A leucine on one strand of the target, a methionine--tRNA ligase from a bioreactor metagenome, lay against several hydrophobic side chains of the starting design, a 70-residue helical minibinder. None of the binders described here was made or assayed; their structures and binding effects are computed predictions.

Target sequence: MAGELTAIGSVQSEFGSAAAYRVGAPTPLFARIDTEKKLAEIAAENPMPSEKAEAENVAVIAQIGIEDFAKVELRVSRVTDCEPIKKAKKLLKLTLDDGSGTPRTVCSGIAQWYTPDDLKGRSIVLVANLKPAVLCGVESQGMILAADDGGNVRVIFVDGVAPGSRVR

Starting binder: SPYRRRARVNRRFNQKLRERGLPTLGADSFVVIVARYFGLSEADVDEIFMDLESEAEIDQFADDQANALQ

Co-folded model of the target and the binder:
């Protein structure tokens, strides 16, 4: 007496919402959790969760193995130039000496807290092996690490360390 | 509305991913990824998406981002 019509039919919504029986079965976790992207997001995210919102986020912070973190390349880089981006008022365009001999461009949403002069000549932590991303017609070849201190972004500086040095 | 625009941009990006044989993203995932990468809020990214005023601008943005993932 398997009521397959009952398991499929729209009337089942009344017995336990069609959502409970739906092939709205969760998307396979592996397809939704791109380990490389998730790891890069975790490694690149320096801001501590805000106390009001991040208490919930702490409850859901997933653990990873050290081997996933080991895929991330963190390097010291020096800001050799910095300029605002005309079409993106909240972004600064940083030109970095990452120790490779080839200038690297990174865009970061820190303009509310930093001017170009605040950054020029300073050394920062670069996530060096992210695939590029594009926004407002500008390509960013990675991201820099910053802390979110209660809504105030603070770039993590490591002045006096040679460009290209590993961060571990 | 920002919600309609983020959905349209997400759909166009998924189209570009499918054309390249790459996995697509869930709804609203693209705005989150962009915000995280560039250190912006989702609202900041929504404002930028609202400034994509033509289908050509949306298409170019989605194409550029999908190319960067290859």
């Amino acid at each position: 007496m398997a009521g397959e019509l009952t398991a499929i039919g729209s009337v089942q919504s009344e017995f336990g919402s069609a959502a409970a029986y739906r092939v709205g079965a969760p998307t396979p976790l592996f397809a939704r959790i791109d380990t490389e992207k998730k790891l890069a997001e975790i490694a690149a995210e320096n801001p501590m969760p805000s106390e009001k919102a991040e208490a919930e986020n702490v409850a859901v912070i997933a653990q990873i193995g050290i081997e996933d973190f080991a895929k991330v390349e963190l390097r010291v880089s020096r800001v050799t130039d910095c300029e605002p981006i005309k079409k993106a008022k909240k972004l600064l365009k940083l030109t970095l000496d990452d120790g490779s001999g080839t200038p690297r461009t990174v865009c970061s949403g820190i303009a509310q807290w930093y001017t170009p002069d605040d950054l020029k000549g300073r050394s920062i932590v670069l996530v060096a092996n992210l695939k590029p991303a594009v926004l407002c017609g500008v390509e960013s070849q990675g991201m820099i690490l910053a802390a979110d201190d209660g809504g105030n972004v603070r770039v993590i500086f490591v002045d006096g360390v040679a460009p290209g040095s590993r961060v571990r | 509305s920002p919600y309609r625009r983020r959905a349209r941009v997400n759909r166009r990006f998924n189209q570009k991913l499918r054309e390249r044989g790459l996995p697509t993203l869930g709804a609203d995932s693209f705005v989150v990824i962009v915000a995280r990468y560039f250190g912006l809020s989702e609202a900041d990214v929504d404002e930028i998406f609202m400034d994509l005023e033509s289908e050509a601008e949306i298409d170019q943005f989605a194409d550029d981002q999908a190319n960067a993932l290859q």

That leucine, L135, met binder residues V34, F38, I48 and F61. Nearby, binder Y37 hydrogen-bonded to the target backbone, and binder D44 formed a salt bridge with target K90. Each step introduced substitutions into the parent, the best design up to that point, and was compared with it.

## Step 1: I33K + R36Y

I33K + R36Y was predicted to bind about as well as the parent. Position 33, in helix 2, had no stable target contact as either residue. Its neighbor at 36 exchanged contact with target E41 for packing on M143, with no net benefit. The starting design remained the parent.

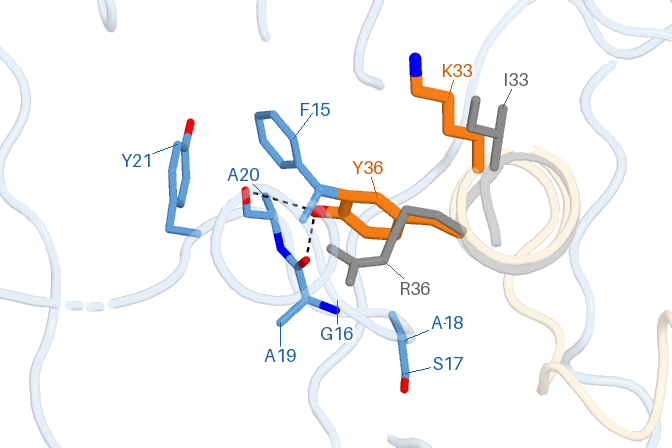
R36Y and I33K with target residues F15 through Y21, showing old side chains in gray, new ones in orange and the target in blue. Here and below, any dashes link polar atoms that lie close in one sampled model; the text goes by what most predictions agree on, which may be fewer bonds.

## Step 2: S29E

S29E was computed to be favorable and was carried forward. The serine in helix 2 had made no lasting contact, whereas the longer glutamate reached target A40. The binder also moved: its E47 gained a salt bridge to target K90, A68 met A133, and Q70 made a backbone hydrogen bond to K131. Binder V34 left target L135, and F38 left L91 and C107. The benefit may have come from this repositioning as much as from the glutamate's own contact.

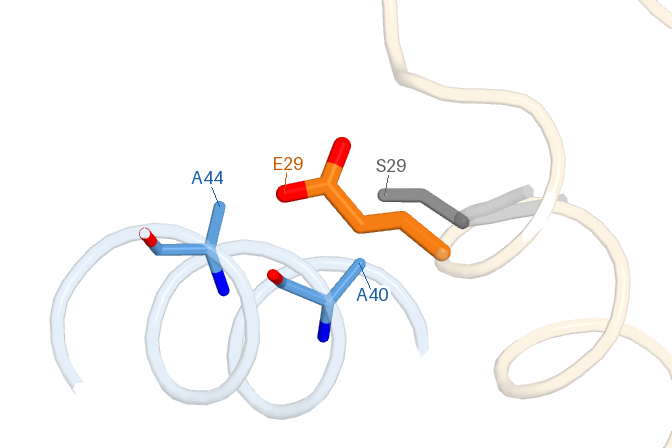
S29E with target A40 and A44.

## Step 3: R36W + A68I

With R36W + A68I, the design was predicted to bind far worse. Tryptophan only grazed target M143, as arginine now did in the parent, and isoleucine in helix 4 kept alanine's contact with target A133. The pose moved, but these contacts did not explain the loss. The pair was discarded.

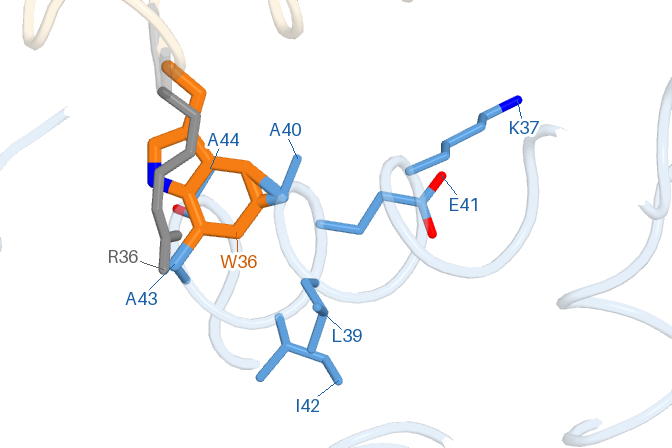
R36W with target K37 and L39 through A44.

## Step 4: R5M + Y37R

R5M + Y37R was predicted to bind better and became the parent. Position 5, in helix 1, stayed off the interface. Binder R37 reproduced the tyrosine's packing on target L130, A133 and G142 and its hydrogen bonds to the backbone of K131, S140 and G142. Arginine's long chain and hydrogen-bond donors suit such a site, but the gain could not be assigned to either substitution.

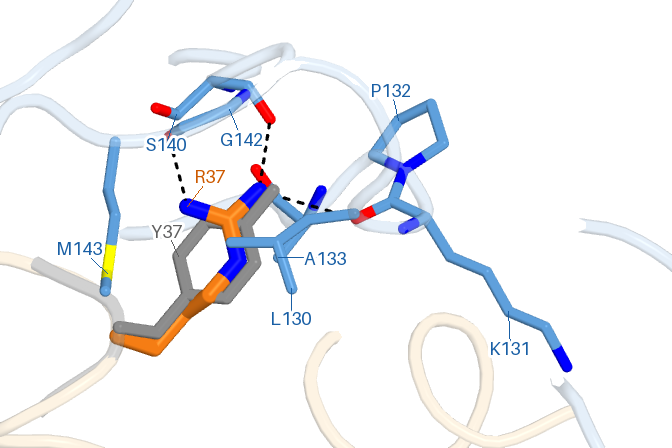
Y37R with target L130 through A133, S140, G142 and M143.

## Step 5: R36V + R37T

The combination R36V + R37T was computed to be unfavorable and was dropped. Valine remained in marginal contact with target M143. Threonine lost the arginine's backbone hydrogen bonds and merely brushed target A133 and M143. Its short reach was the likelier cause, although it was not tested alone.

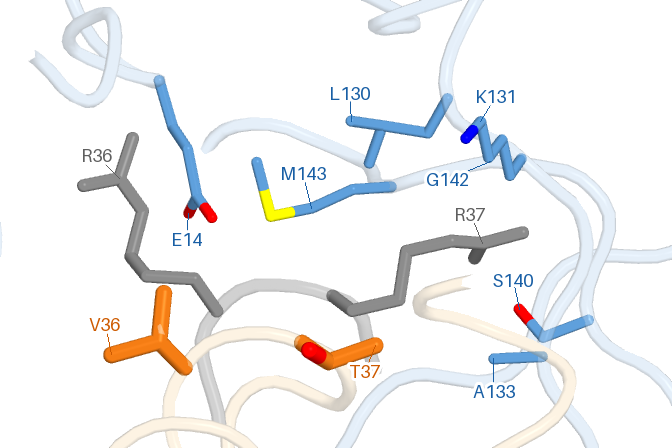
R37T and R36V with target L130, K131, A133, S140, G142 and M143.

## Step 6: G39F + A68Y

G39F + A68Y left predicted binding about the same. In the loop after helix 2, binder G39 had made a backbone hydrogen bond with target G109; phenylalanine instead packed against I110, A146 and V153. Binder Y68 stayed on target A133. The new hydrophobic contact may have merely offset the lost bond, and the parent was retained.

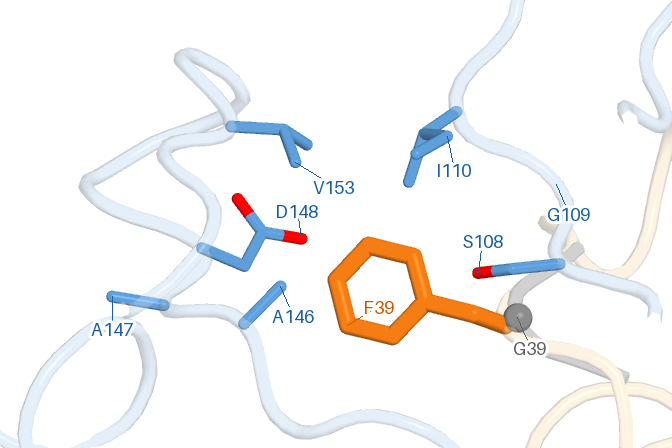
G39F with target G109, I110, A146 and V153.

## Step 7: L40Y + Q65Y

L40Y + Q65Y was predicted to bind much worse and was rejected. The loop tyrosine at 40 kept leucine's contacts with target L91 and G109 and added K90, while Y65 lost glutamine's hydrogen bond to the backbone of target V134. As the binder shifted, it gained contacts with target W113 and K90, but its R37 lost packing on A133 and G142, and F38 left S140. Either tyrosine could have unsettled this central region.

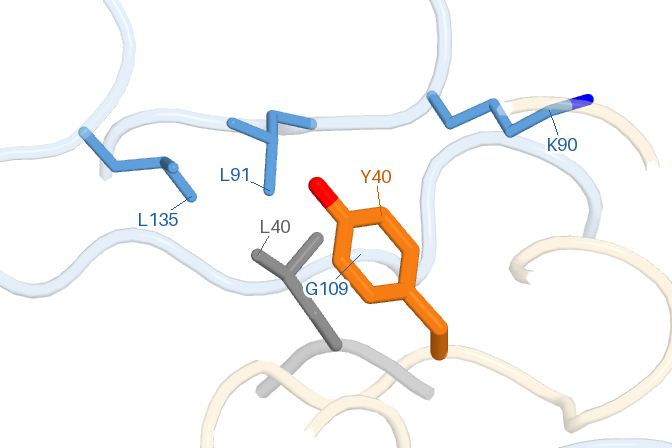
L40Y with target K90, L91, G109 and L135.

## Step 8: F30M + F49L

F30M + F49L was computed to be favorable, and both substitutions were kept. Neither position, in helices 2 and 3, held a steady target contact before or after. In the adjusted pose, binder V34 returned to target L135 and G39 lost its bond with G109. The effect was presumably indirect, perhaps through the packing of the binder's helices.

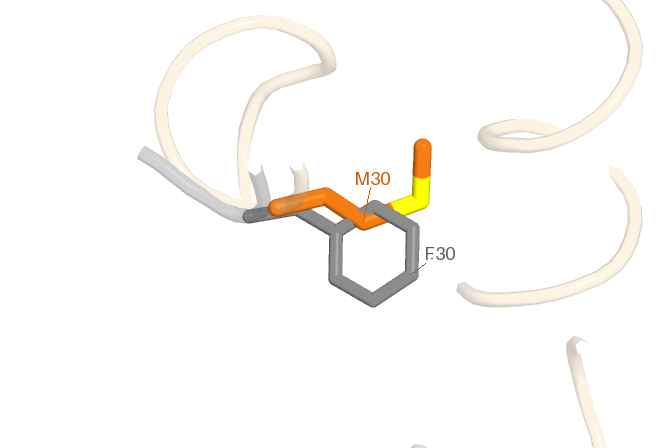
F30M, with no target residue near enough to be drawn.

## Step 9: F38L + Q70F

Predicted binding was far worse after F38L + Q70F, which was set aside. The F38 ring in helix 2 had covered target A133, V134, L135 and S140; leucine packed only on L91 and L135, though the backbone bond with G109 survived. Binder V34 left L135, and R37 lost its bonds to S140 and G142. Terminal F70 kept the backbone bond to target K131, which pointed to the missing ring at 38 as the probable cause.

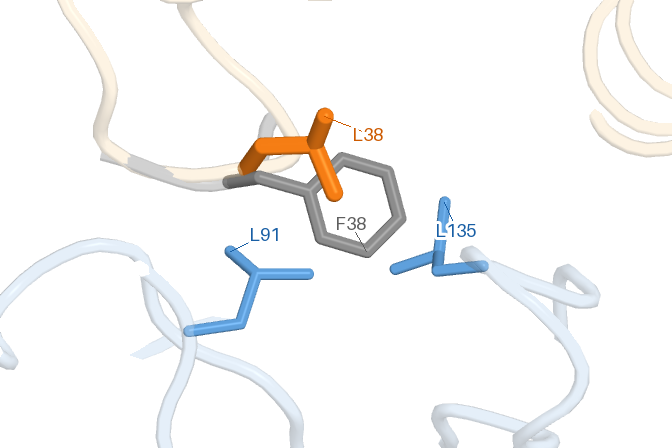
F38L with target L91 and L135.

## Step 10: L40Y + D64Y

L40Y + D64Y was computed to be strongly unfavorable and was not adopted. Binder Y40 added target K90 and L135 to leucine's contacts, and Y64 in helix 4 lay against target V134 as aspartate had. This large loss shared L40Y with step 7, suggesting that tyrosine was too bulky there, though neither step isolated it.

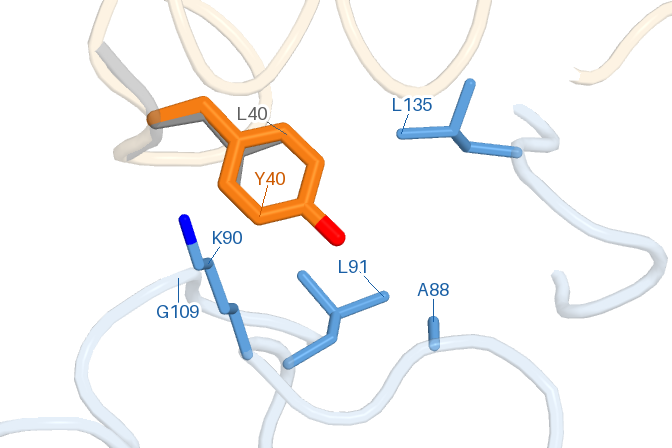
L40Y with target A88, K90, L91, G109 and L135.

## Step 11: F38I + D64S

The F38I + D64S variant was predicted to bind far worse, so the parent stood. Like leucine, isoleucine packed only on target L91 and L135. Binder V34 again left L135, and R37 lost hold of G142. Binder S64 added a hydrogen bond to the backbone of target V134 without rescuing the design. The recurring pattern suggested that the broad ring at 38 helped seat its neighbors.

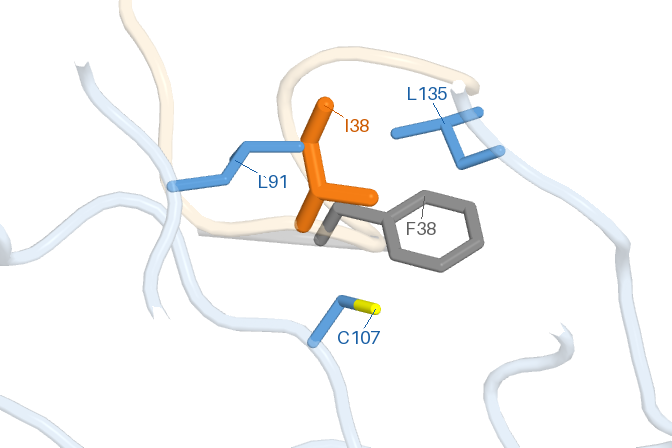
F38I with target L91, C107 and L135.

## Step 12: R36N

R36N was computed to be neutral and was not kept. Asparagine, like arginine, made only glancing contact with target M143. Tested alone, it indicated that neither length nor positive charge was needed at this edge of the interface.

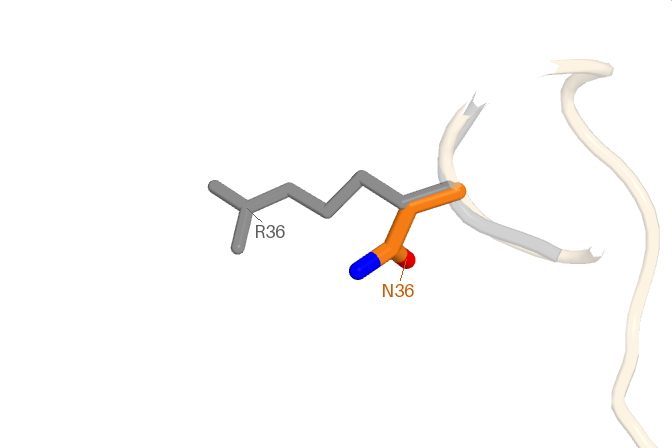
R36N, with no target residue within drawing range.

## Step 13: D44N

D44N made little difference to predicted binding, and the parent was unchanged. The neutral amide in helix 3 still packed on target K90 but lost the salt bridge. Binder G39 regained its bond with target G109, and L40 reached K90. These contacts, or the remaining charge of binder E47, may have compensated.

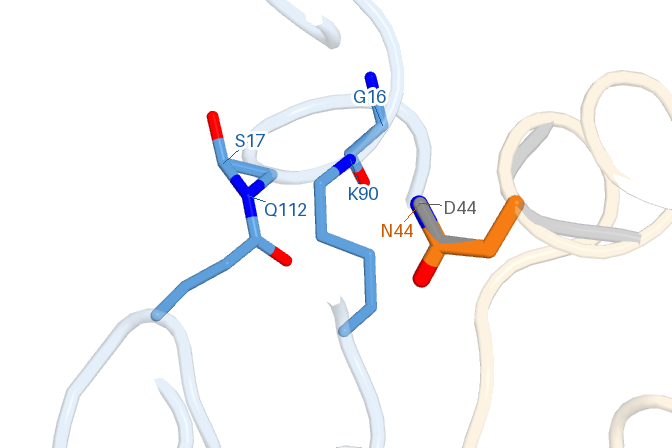
D44N with target G16, S17, K90 and Q112.

## Step 14: Q65E + A68E

Q65E + A68E was predicted to bind worse and was discarded. Binder E65 lost the hydrogen bond to the backbone of target V134 and only skimmed V134 and L135, while E68 stayed on A133. Glutamate lacks glutamine's hydrogen-bond donor, and added charge may also have suited this nonpolar strand poorly.

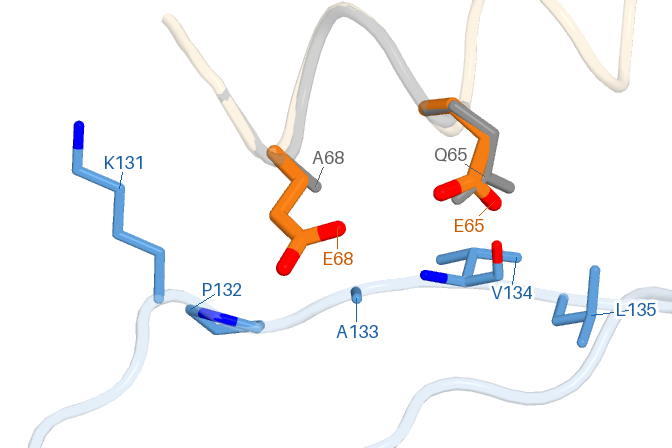
A68E and Q65E with target K131 through L135.

## Step 15: F61Q + Q70W

F61Q + Q70W was computed to be highly unfavorable and was rejected. In the parent, binder F61 in helix 4 packed on target L135, and Q70 made a backbone bond to K131. The variant could not be placed reliably, so its contacts were unknown. Replacing a hydrophobic partner of L135 with a polar one was a plausible but unproven cause.

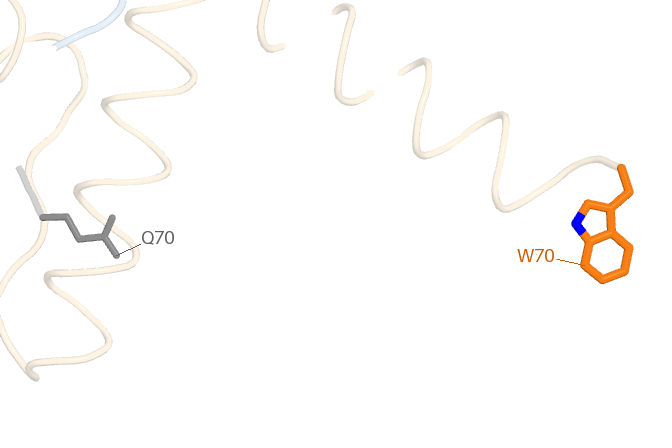
Q70W laid onto the parent's pose, with no target residue close enough to appear.

## Step 16: R37L + D44E

With R37L + D44E, the binder was predicted to bind worse, and the pair was dropped. Binder E44 preserved the salt bridge with target K90. Leucine at 37, which has no side-chain donor, lost the backbone hydrogen bonds and scarcely reached target G142 and M143. As in step 5, losing that anchor was the likely explanation.

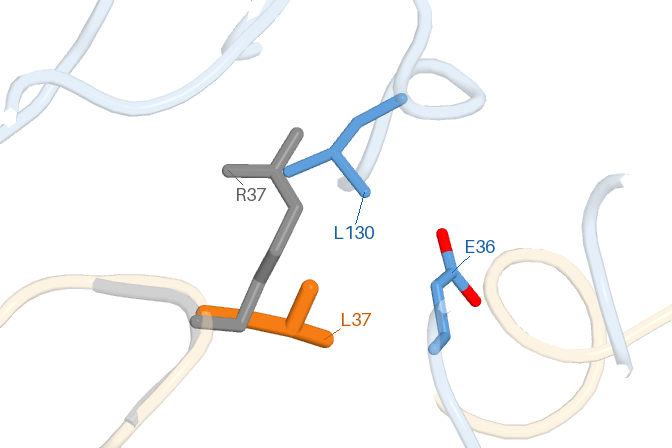
R37L with target E36 and L130.

## Final design and site preferences

The best design came from step 8 and carried R5M + S29E + Y37R + F30M + F49L. It was predicted to bind far better than the start, with a confidently modelled interface.

Final binder: SPYRMRARVNRRFNQKLRERGLPTLGADEMVVIVARRFGLSEADVDEILMDLESEAEIDQFADDQANALQ

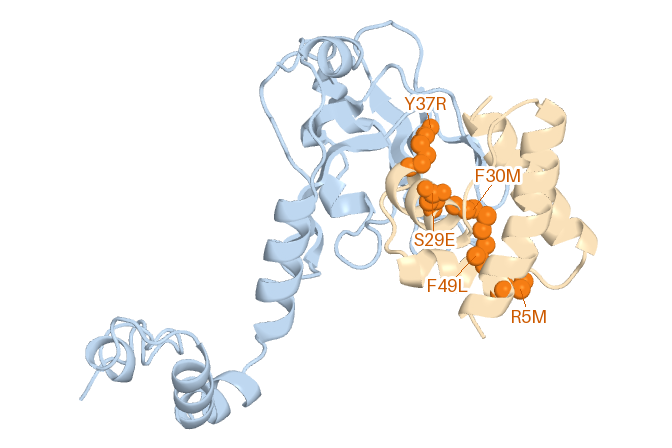
The final complex, with the target in pale blue, the binder in pale orange and side chains that differ from the start as orange spheres.

The predictions favored a long hydrogen-bond donor at binder position 37, arginine or tyrosine, reaching the backbone of target K131, S140 and G142. Beside it, they favored phenylalanine at 38 across target A133 to L135, with binder V34, I48 and F61 supplying further hydrophobic packing around L135. Leucine at 40 suited target L91 and G109, and glutamine at 65 suited the V134 backbone. Binder D44 and E47 paired with target K90, although the charge at 44 appeared dispensable, as did the arginine at 36.

The substitutions to avoid, all inferred from paired changes, were threonine or leucine at 37, leucine or isoleucine at 38, tyrosine at 40 and, less certainly, loss of F61 or Q65.